Researcher: The target is a DUF5675 domain-containing protein from Algoriphagus, possibly a single domain of it.

Target sequence: MKVILDREYWPTSTHGTITINDKVICHTLESPVIPGCPKESCLPEGSYILVKEDQMPFLTLQKTNRGPFLGVICPQGQFRVDLPQTILPIHSIKSEGQGTNPQKAFSRLIQALGKAKSAQETFRLEIRSCPDKALNLACCEKIAWMD

Starting design, a 71-residue minibinder: SPVDEMNEEAEEIKELIRKGELKKAAKVIKKGLKELERLAKKAKGEEKTDFYRLINLYNLLLWAAEEKMNQ

In silico complex, binder last:
């Protein structure tokens, strides 16, 4: 199973698309890259272990087996923490930094990862920059409104 | 280390949630959040970041427990 998050970086947010075996599953919102402030930015690109735990309404990210919590995929974007390591799944994009139906998107992602056969299942997640496969906000330009 | 101890507690909290001991899980989480806030205030560098990550995880676990209580 090949799980990929393809990202596009914007001034106020990071947009993305999750694919599983080349099938688009959902889109994502994350914190922007803030130059000089890596702790306030979205997670670095690279390979992660995505952990699906039975009966948990979120997915966690780690670098190694039994490693510390690094981030989360969660349909609840209202968690206020000082660490911007939350990936919000979304069904569709509305504008830069805003999307819809996070619970529907999360449910689709959980379903696509498959049935839980044990208390915990792990998957390799690759996070990379690929604007062509992300939301590509430039293609969502509004029509000129005068004349 | 205190970071490792809180990570081990997080695993115990997950087991409580799986067993349906949701009120007990919520009490352990709230107590742990108070301890984490105290530890994070005094910590510096990467250890402070680790405590903030744990605070985020504990808040997620609390939300998960409360969600299951409300069905």
């Amino acid at each position: 199973m090949k799980v990929i998050l393809d990202r596009e970086y914007w001034p106020t947010s990071t947009h993305g698309t999750i694919t599983i075996n080349d099938k688009v599953i959902c889109h994502t919102l994350e914190s922007p890259v803030i130059p000089g402030c890596p702790k306030e930015s979205c997670l670095p690109e690279g390979s992660y272990i995505l952990v699906k735990e039975d009966q948990m309404p979120f997915l966690t990210l780690q670098k190694t087996n039994r490693g510390p919590f690094l981030g989360v995929i969660c349909p609840q974007g209202q968690f206020r923490v000082d660490l911007p390591q939350t990936i919000l799944p979304i069904h569709s994009i509305k504008s830069e930094g805003q999307g819809t139906n996070p619970q529907k998107a999360f449910s689709r992602l959980i379903q696509a990862l498959g049935k839980a056969k044990s208390a915990q299942e792990t998957f390799r997640l690759e996070i990379r920059s690929c604007p062509d496969k992300a939301l590509n906000l430039a293609c969502c330009e509004k029509i000129a409104w005068m004349d | 280390s205190p970071v490792d101890e809180m990570n081990e507690e997080a695993e115990e909290i997950k087991e409580l949630i799986r067993k349906g001991e949701l009120k007990k899980a919520a009490k352990v989480i709230k107590k742990g959040l108070k301890e984490l806030e105290r530890l994070a205030k005094k910590a510096k560098g990467e250890e402070k970041t680790d405590f903030y990550r744990l605070i985020n995880l504990y808040n997620l676990l609390l939300w998960a427990a409360e969600e299951k209580m409300n069905q």

What is the site like?

Modeller: It is mostly loops and strands. The target offers a nonpolar surface including Met56, Pro57, Phe58, Phe69, Val72 and Cys74, bordered by polar Glu53 and Gln55. The binder meets it with its first and third helices. All structures and outcomes here are computed, so the verdicts reflect predictions rather than measured affinities.

Researcher: With the starting design as the current lead, take Leu60Pro in the binder's third helix. Leu60 rests against target Phe58, Val72, Cys74 and Phe79. How would you characterise the predicted outcome?

Modeller: Binding is predicted to be impaired, and the mutant cannot be placed reliably on the target. Proline probably both distorts the helix and removes a well-fitted nonpolar side chain.

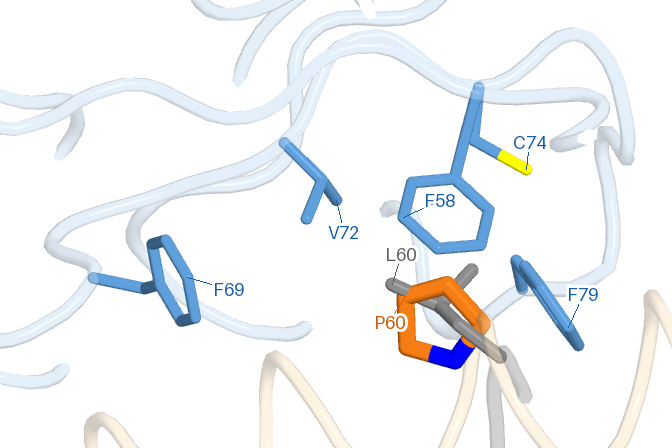
Leu60Pro beside target Phe58, Val72 and Cys74, with the old side chain gray, the new one orange and target residues blue. Dashes in these pictures mark polar contacts in a single prediction; the text counts only contacts that most of the models share.

Researcher: Binder Tyr52, in the same helix, touches target Leu83. Is Tyr52Ile a predicted upgrade?

Modeller: No, it's a sideways move, and the lead stays. Isoleucine makes no lasting target contact, but binder Asn56 now meets Leu83, which may compensate. The ring seems dispensable.

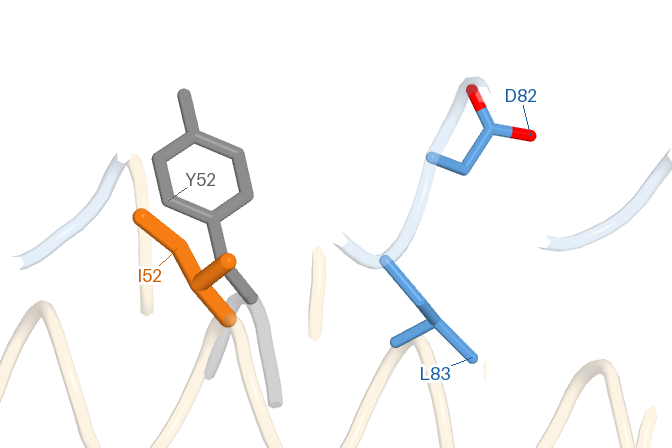
Tyr52Ile with target Asp82 and Leu83.

Researcher: Leu60Phe puts a ring where the binder's leucine meets target Phe58, Val72, Cys74 and Phe79. Where does it land relative to the current lead?

Modeller: Below it, with no dependable binding arrangement predicted. Phenylalanine is nonpolar too, so shape is the likelier problem: a broad, rigid ring may not fit where leucine does.

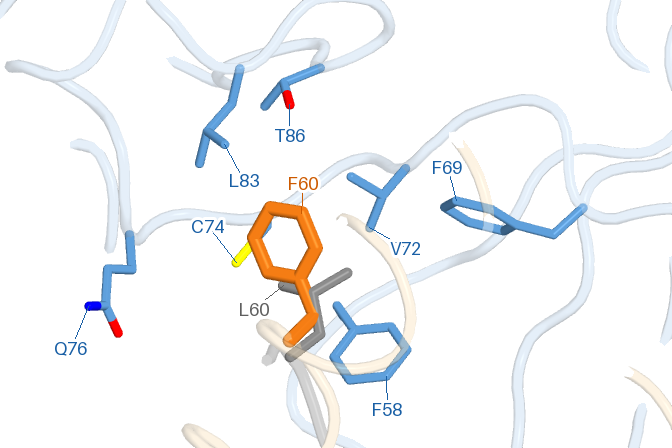
Leu60Phe with target residues including Phe58, Val72 and Cys74.

Researcher: Consider Leu61Met with Ala64Leu. Binder Leu61 touches target Phe58, and Ala64 touches target Pro57. Is the mutant expected to bind better or worse?

Modeller: Far worse, and its placement is uncertain. A leucine may crowd the close approach to Pro57, but with both substitutions present, neither can be blamed alone.

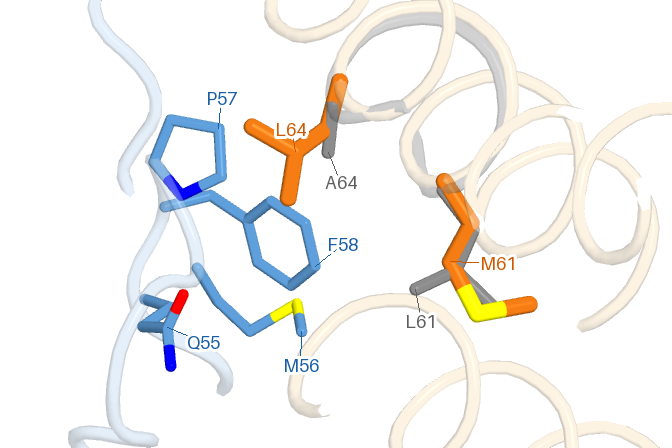
Leu61Met and Ala64Leu laid onto the earlier design's pose, with target Met56, Pro57 and Phe58.

Researcher: Is Leu60Tyr likely to hurt the interaction? It replaces the binder leucine lying against target Phe58, Val72, Cys74 and Phe79.

Modeller: Yes, it likely hurts. Tyrosine keeps Phe58, Val72 and Cys74, trades Phe79 for Leu83, and hydrogen-bonds to target Thr86. However, binder Leu61 loses target Phe58, and binder Trp63 loses target Pro75. The ring seems to unsettle its neighbours, at a cost the hydrogen bond doesn't repay.

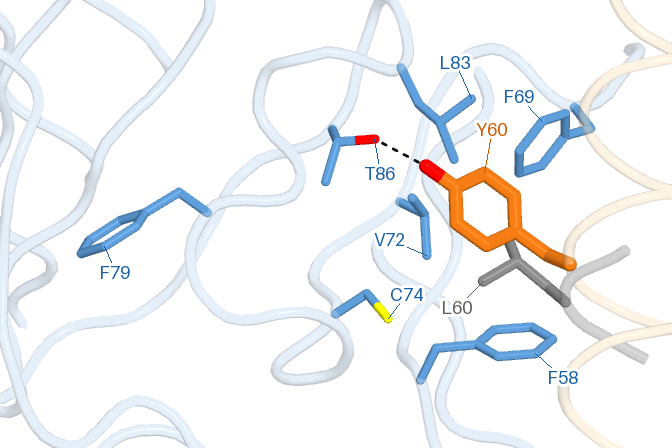
Leu60Tyr with target residues including Phe58, Leu83 and Thr86.

Researcher: Leu60Gln puts an amide on the binder against that same nonpolar cluster. What is the predicted effect?

Modeller: Impaired binding, with no trustworthy placement. Glutamine is near leucine in size, but burying its polar end probably sacrifices hydrogen bonds to water without replacing them.

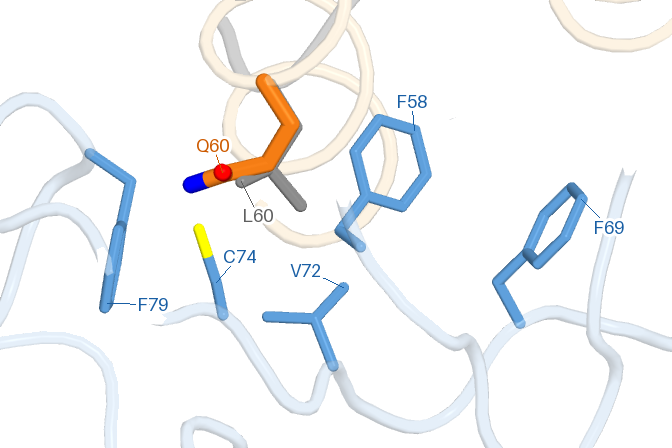
Leu60Gln with target residues including Phe58, Phe69 and Val72.

Researcher: Binder Lys68, late in the third helix, hydrogen-bonds to target Gln55. Is Lys68Leu an upgrade in the predictions?

Modeller: Yes, and it becomes the current lead. Leucine only grazes target Gln55 and Pro57. Elsewhere, binder Lys14 gains target Met56 and binder Asn56 gains target Phe69 and Leu83, while binder Trp63 loses target Pro75. An exposed hydrogen bond is often worth little, and the gain may come from the binder settling differently.

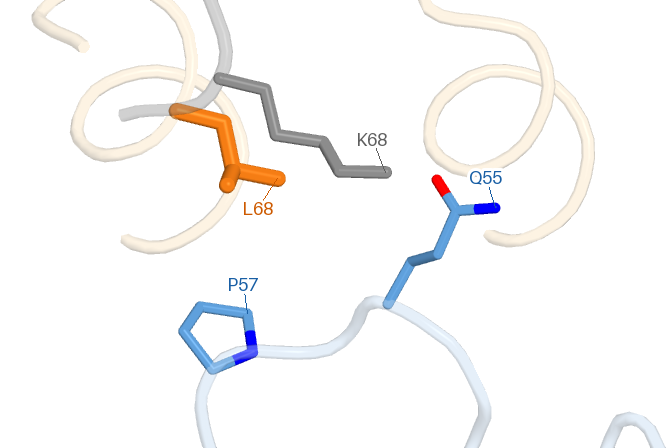
Lys68Leu with target Gln55 and Pro57.

Researcher: In the binder's first helix, Arg18 forms a salt bridge with target Glu53. Where does Arg18Asn land against this lead?

Modeller: Far below it in predicted binding. Asparagine hydrogen-bonds to the backbone of target Gln55, but the salt bridge is gone. Binder Lys14 also stops nestling against Glu53, and binder Arg53 leaves target Pro68 and Leu70. New contacts, including binder Thr49 with target Lys39, suggest the binder shifts without its long, charged anchor.

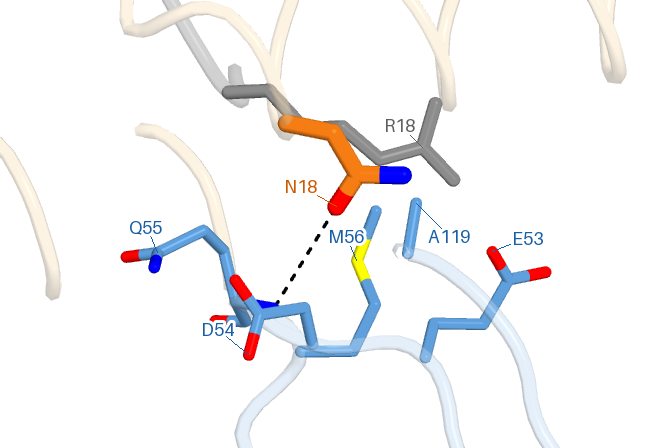
Arg18Asn with target residues including Glu53, Asp54 and Gln55.

Researcher: Take Ile17Leu with Ala64Val. Binder Ile17 touches target Met56, while Ala64 lies against target Pro57 and Phe58. Better or worse predicted binding?

Modeller: Much worse, and no convincing complex emerges. Valine is bulkier than alanine and less suited to helices, which could matter, though the altered shape at position 17 could too.

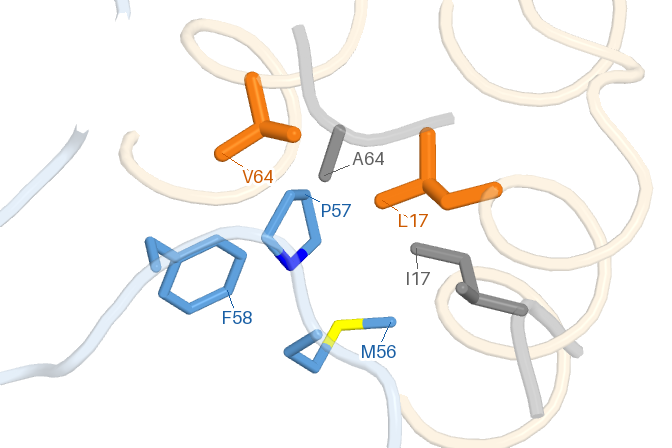
Ile17Leu and Ala64Val with target Met56, Pro57 and Phe58.

Researcher: Is Arg53Ala with Ala64Met likely to hurt? Binder Arg53 touches target Pro68 and Leu70, and Ala64 touches target Pro57 and Phe58.

Modeller: Yes, it likely hurts badly, and the binder's position is unresolved. Each mutant that enlarges Ala64 has dropped steeply, suggesting little room there, but each also carries another substitution.

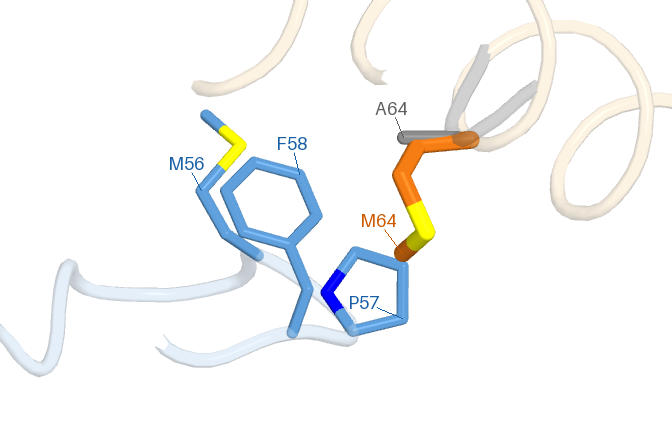
Ala64Met laid onto the earlier design's pose, with target Met56, Pro57 and Phe58.

Researcher: Now Leu60Ile with Trp63Ile. In the current lead, Leu60 touches target Phe58, Phe69, Val72 and Phe79, and Trp63 covers target Pro57, Cys74, Gln76 and Phe79. How would you characterise this mutant?

Modeller: Predicted binding is severely impaired. Ile60 retains only Phe58 and Val72, and Ile63 only Gln76. The isoleucines apparently cover too little of the surface, though their shares of the loss can't be separated here.

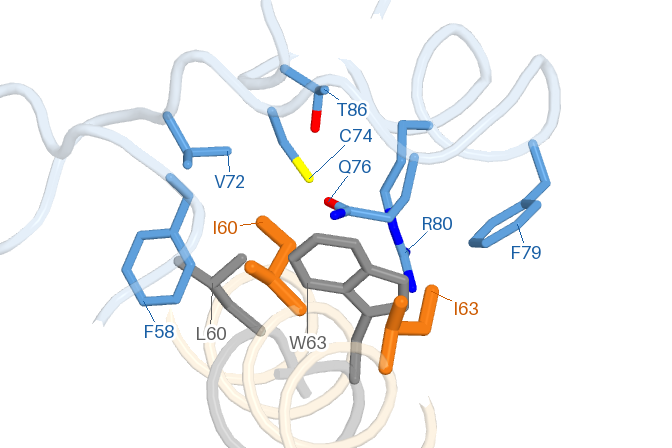
Leu60Ile and Trp63Ile with target residues including Phe58, Val72 and Gln76.

Researcher: Binder Leu57 rests on target Phe69, and binder Asn59 just brushes target Phe79. Is Leu57Val with Asn59Leu a predicted upgrade?

Modeller: No, it's a downgrade. Both positions keep those contacts. Binder Trp63 regains target Pro75, while binder Arg53 loses target Leu70. These small shifts don't clearly explain the drop.

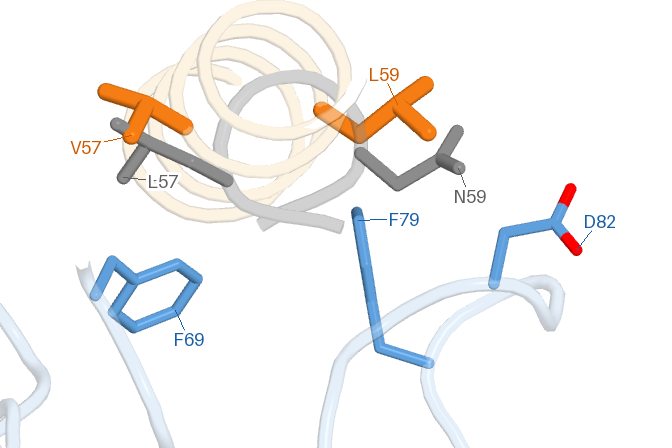
Leu57Val and Asn59Leu with target Phe69, Phe79 and Asp82.

Researcher: Where does Leu60Phe land when made in the lead carrying Leu68? There the binder's Leu60 meets target Phe58, Phe69, Val72 and Phe79.

Modeller: Far below the lead, again without a reliable predicted arrangement. The ring appears to be a poor fit in either background.

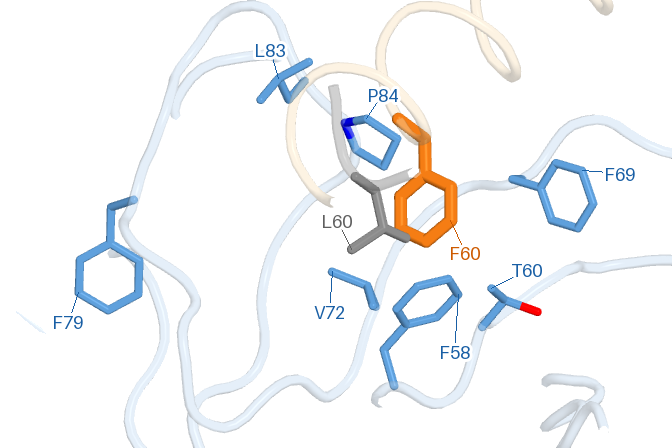
Leu60Phe with target residues including Phe58, Phe69 and Val72.

Researcher: Ile17Lys puts a charge where the binder's first helix touches target Met56. Would you expect better or worse binding?

Modeller: The prediction is far worse. Lysine still reaches Met56, and binder Leu61 now does too, but binder Lys14 loses it. Binder Arg53 and Asn56 also lose target Pro68 and Phe69, respectively. A charge beside nonpolar methionine may disturb how both helices sit.

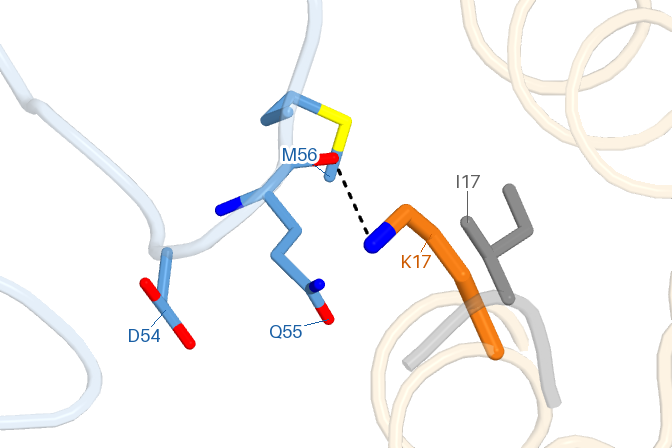
Ile17Lys with target Asp54, Gln55 and Met56.

Researcher: Is Arg53Asn with Glu66Asp likely to hurt? Binder Arg53 touches target Pro68 and Leu70, while binder Glu66 has no lasting target contact.

Modeller: No, it is predicted to help greatly, and this becomes the current lead. Asn53 keeps Pro68, and Asp66 stays clear of the target. Binder Arg18 gains a hydrogen bond to the backbone of target Asp54, while binder Leu60 and Leu68 settle against target Leu83 and Pro57, respectively. A shorter residue at 53 might allow closer seating, but neither substitution is tested alone.

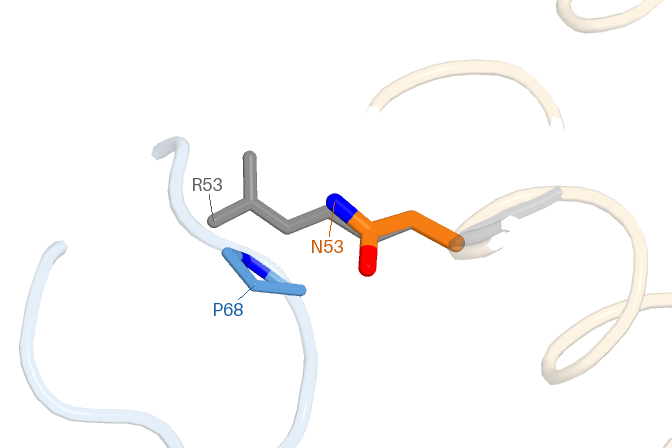
Arg53Asn beside target Pro68, with the old binder laid onto the new pose.

Researcher: Binder Glu67, in the third helix, makes no persistent contact with the target. What outcome is predicted for Glu67Tyr?

Modeller: Improved binding, making this the current lead. Tyrosine lies against target Pro57 and Pro75. Aromatic rings pair well with proline rings, so it probably extends the interface over surface that glutamate left unused.

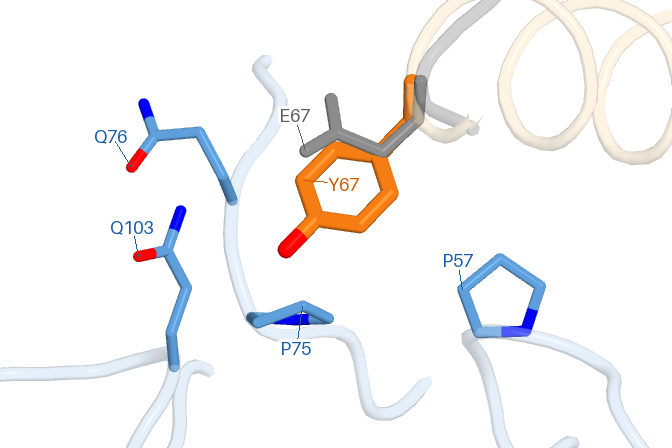
Glu67Tyr with target Pro57, Pro75, Gln76 and Gln103.

Researcher: Is Leu60Ile on its own a predicted upgrade? The binder's Leu60 now contacts target Phe58, Phe69 and Val72.

Modeller: No, it's a large downgrade. Isoleucine keeps Phe58 and Val72 but trades Phe69 for Leu83. Binder Arg18, Asn53 and Asn56 lose target Met56, Pro68 and Phe69, respectively. Isoleucine has leucine's atoms but branches nearer the backbone, so this spot seems to select for shape as well as nonpolar character.

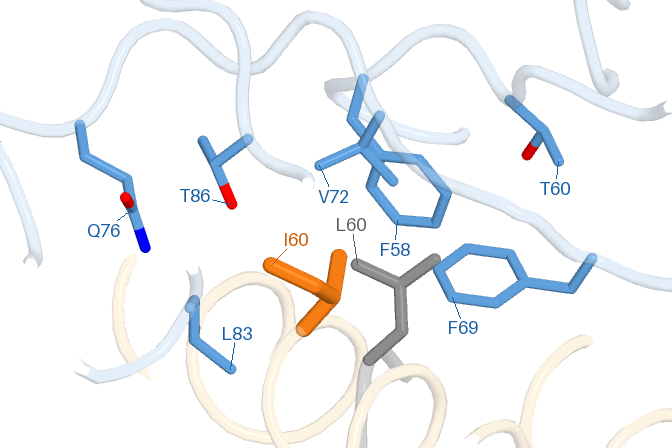
Leu60Ile with target residues including Phe58, Phe69 and Val72.

Researcher: Binder Leu61 leans on target Phe58. Where does Leu61Val land relative to the current lead?

Modeller: On par in predicted binding, so the lead stays. Valine only skims Phe58, suggesting that this contact contributes little.

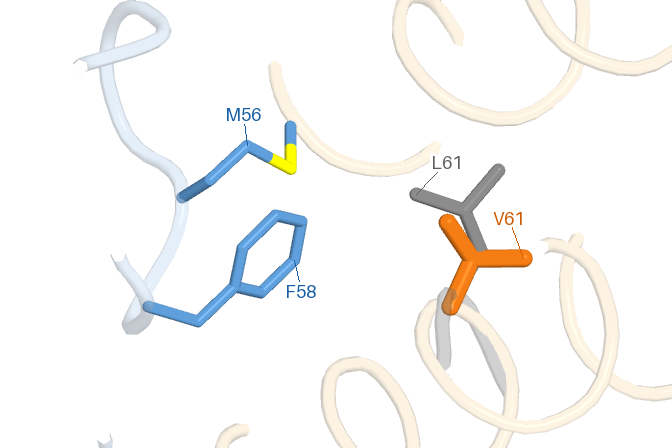
Leu61Val with target Met56 and Phe58.

Researcher: Which design is best overall?

Modeller: The one carrying Arg53Asn, Glu66Asp, Glu67Tyr and Lys68Leu. It is predicted to bind far better than the start, with a confidently modelled interface.

Final sequence: SPVDEMNEEAEEIKELIRKGELKKAAKVIKKGLKELERLAKKAKGEEKTDFYNLINLYNLLLWAADYLMNQ

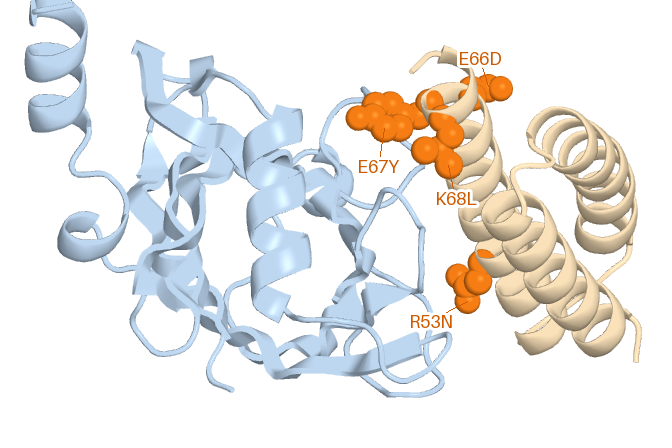
The whole final complex, with the target pale blue, the binder pale orange and side chains that differ from the start as orange spheres.

Researcher: What does this target want from a binder?

Modeller: The predictions favor a closely fitted nonpolar face on the third helix. At its centre is binder Leu60, against target Phe58, Phe69 and Val72, where proline, glutamine, isoleucine, phenylalanine and tyrosine all fare worse. Binder Trp63 spreads from target Pro57 to Cys74 and Pro75, and Ala64 sits close to Pro57 and Phe58. Keeping the former broad and the latter small looks prudent, though that evidence comes from paired substitutions.

At the edge, they favor binder Tyr67 against the target's prolines, and leucine over lysine at binder position 68. Binder Asn53 and Asp66 are supported only as a pair. Binder positions 52 and 61 tolerate the smaller nonpolar residues tried.

On the first helix, they favor nonpolar Ile17 against target Met56 and long, positive Arg18 reaching target Glu53. The changes to avoid are adding charge at 17, trading away that salt bridge, or reshaping Leu60, even for a new hydrogen bond.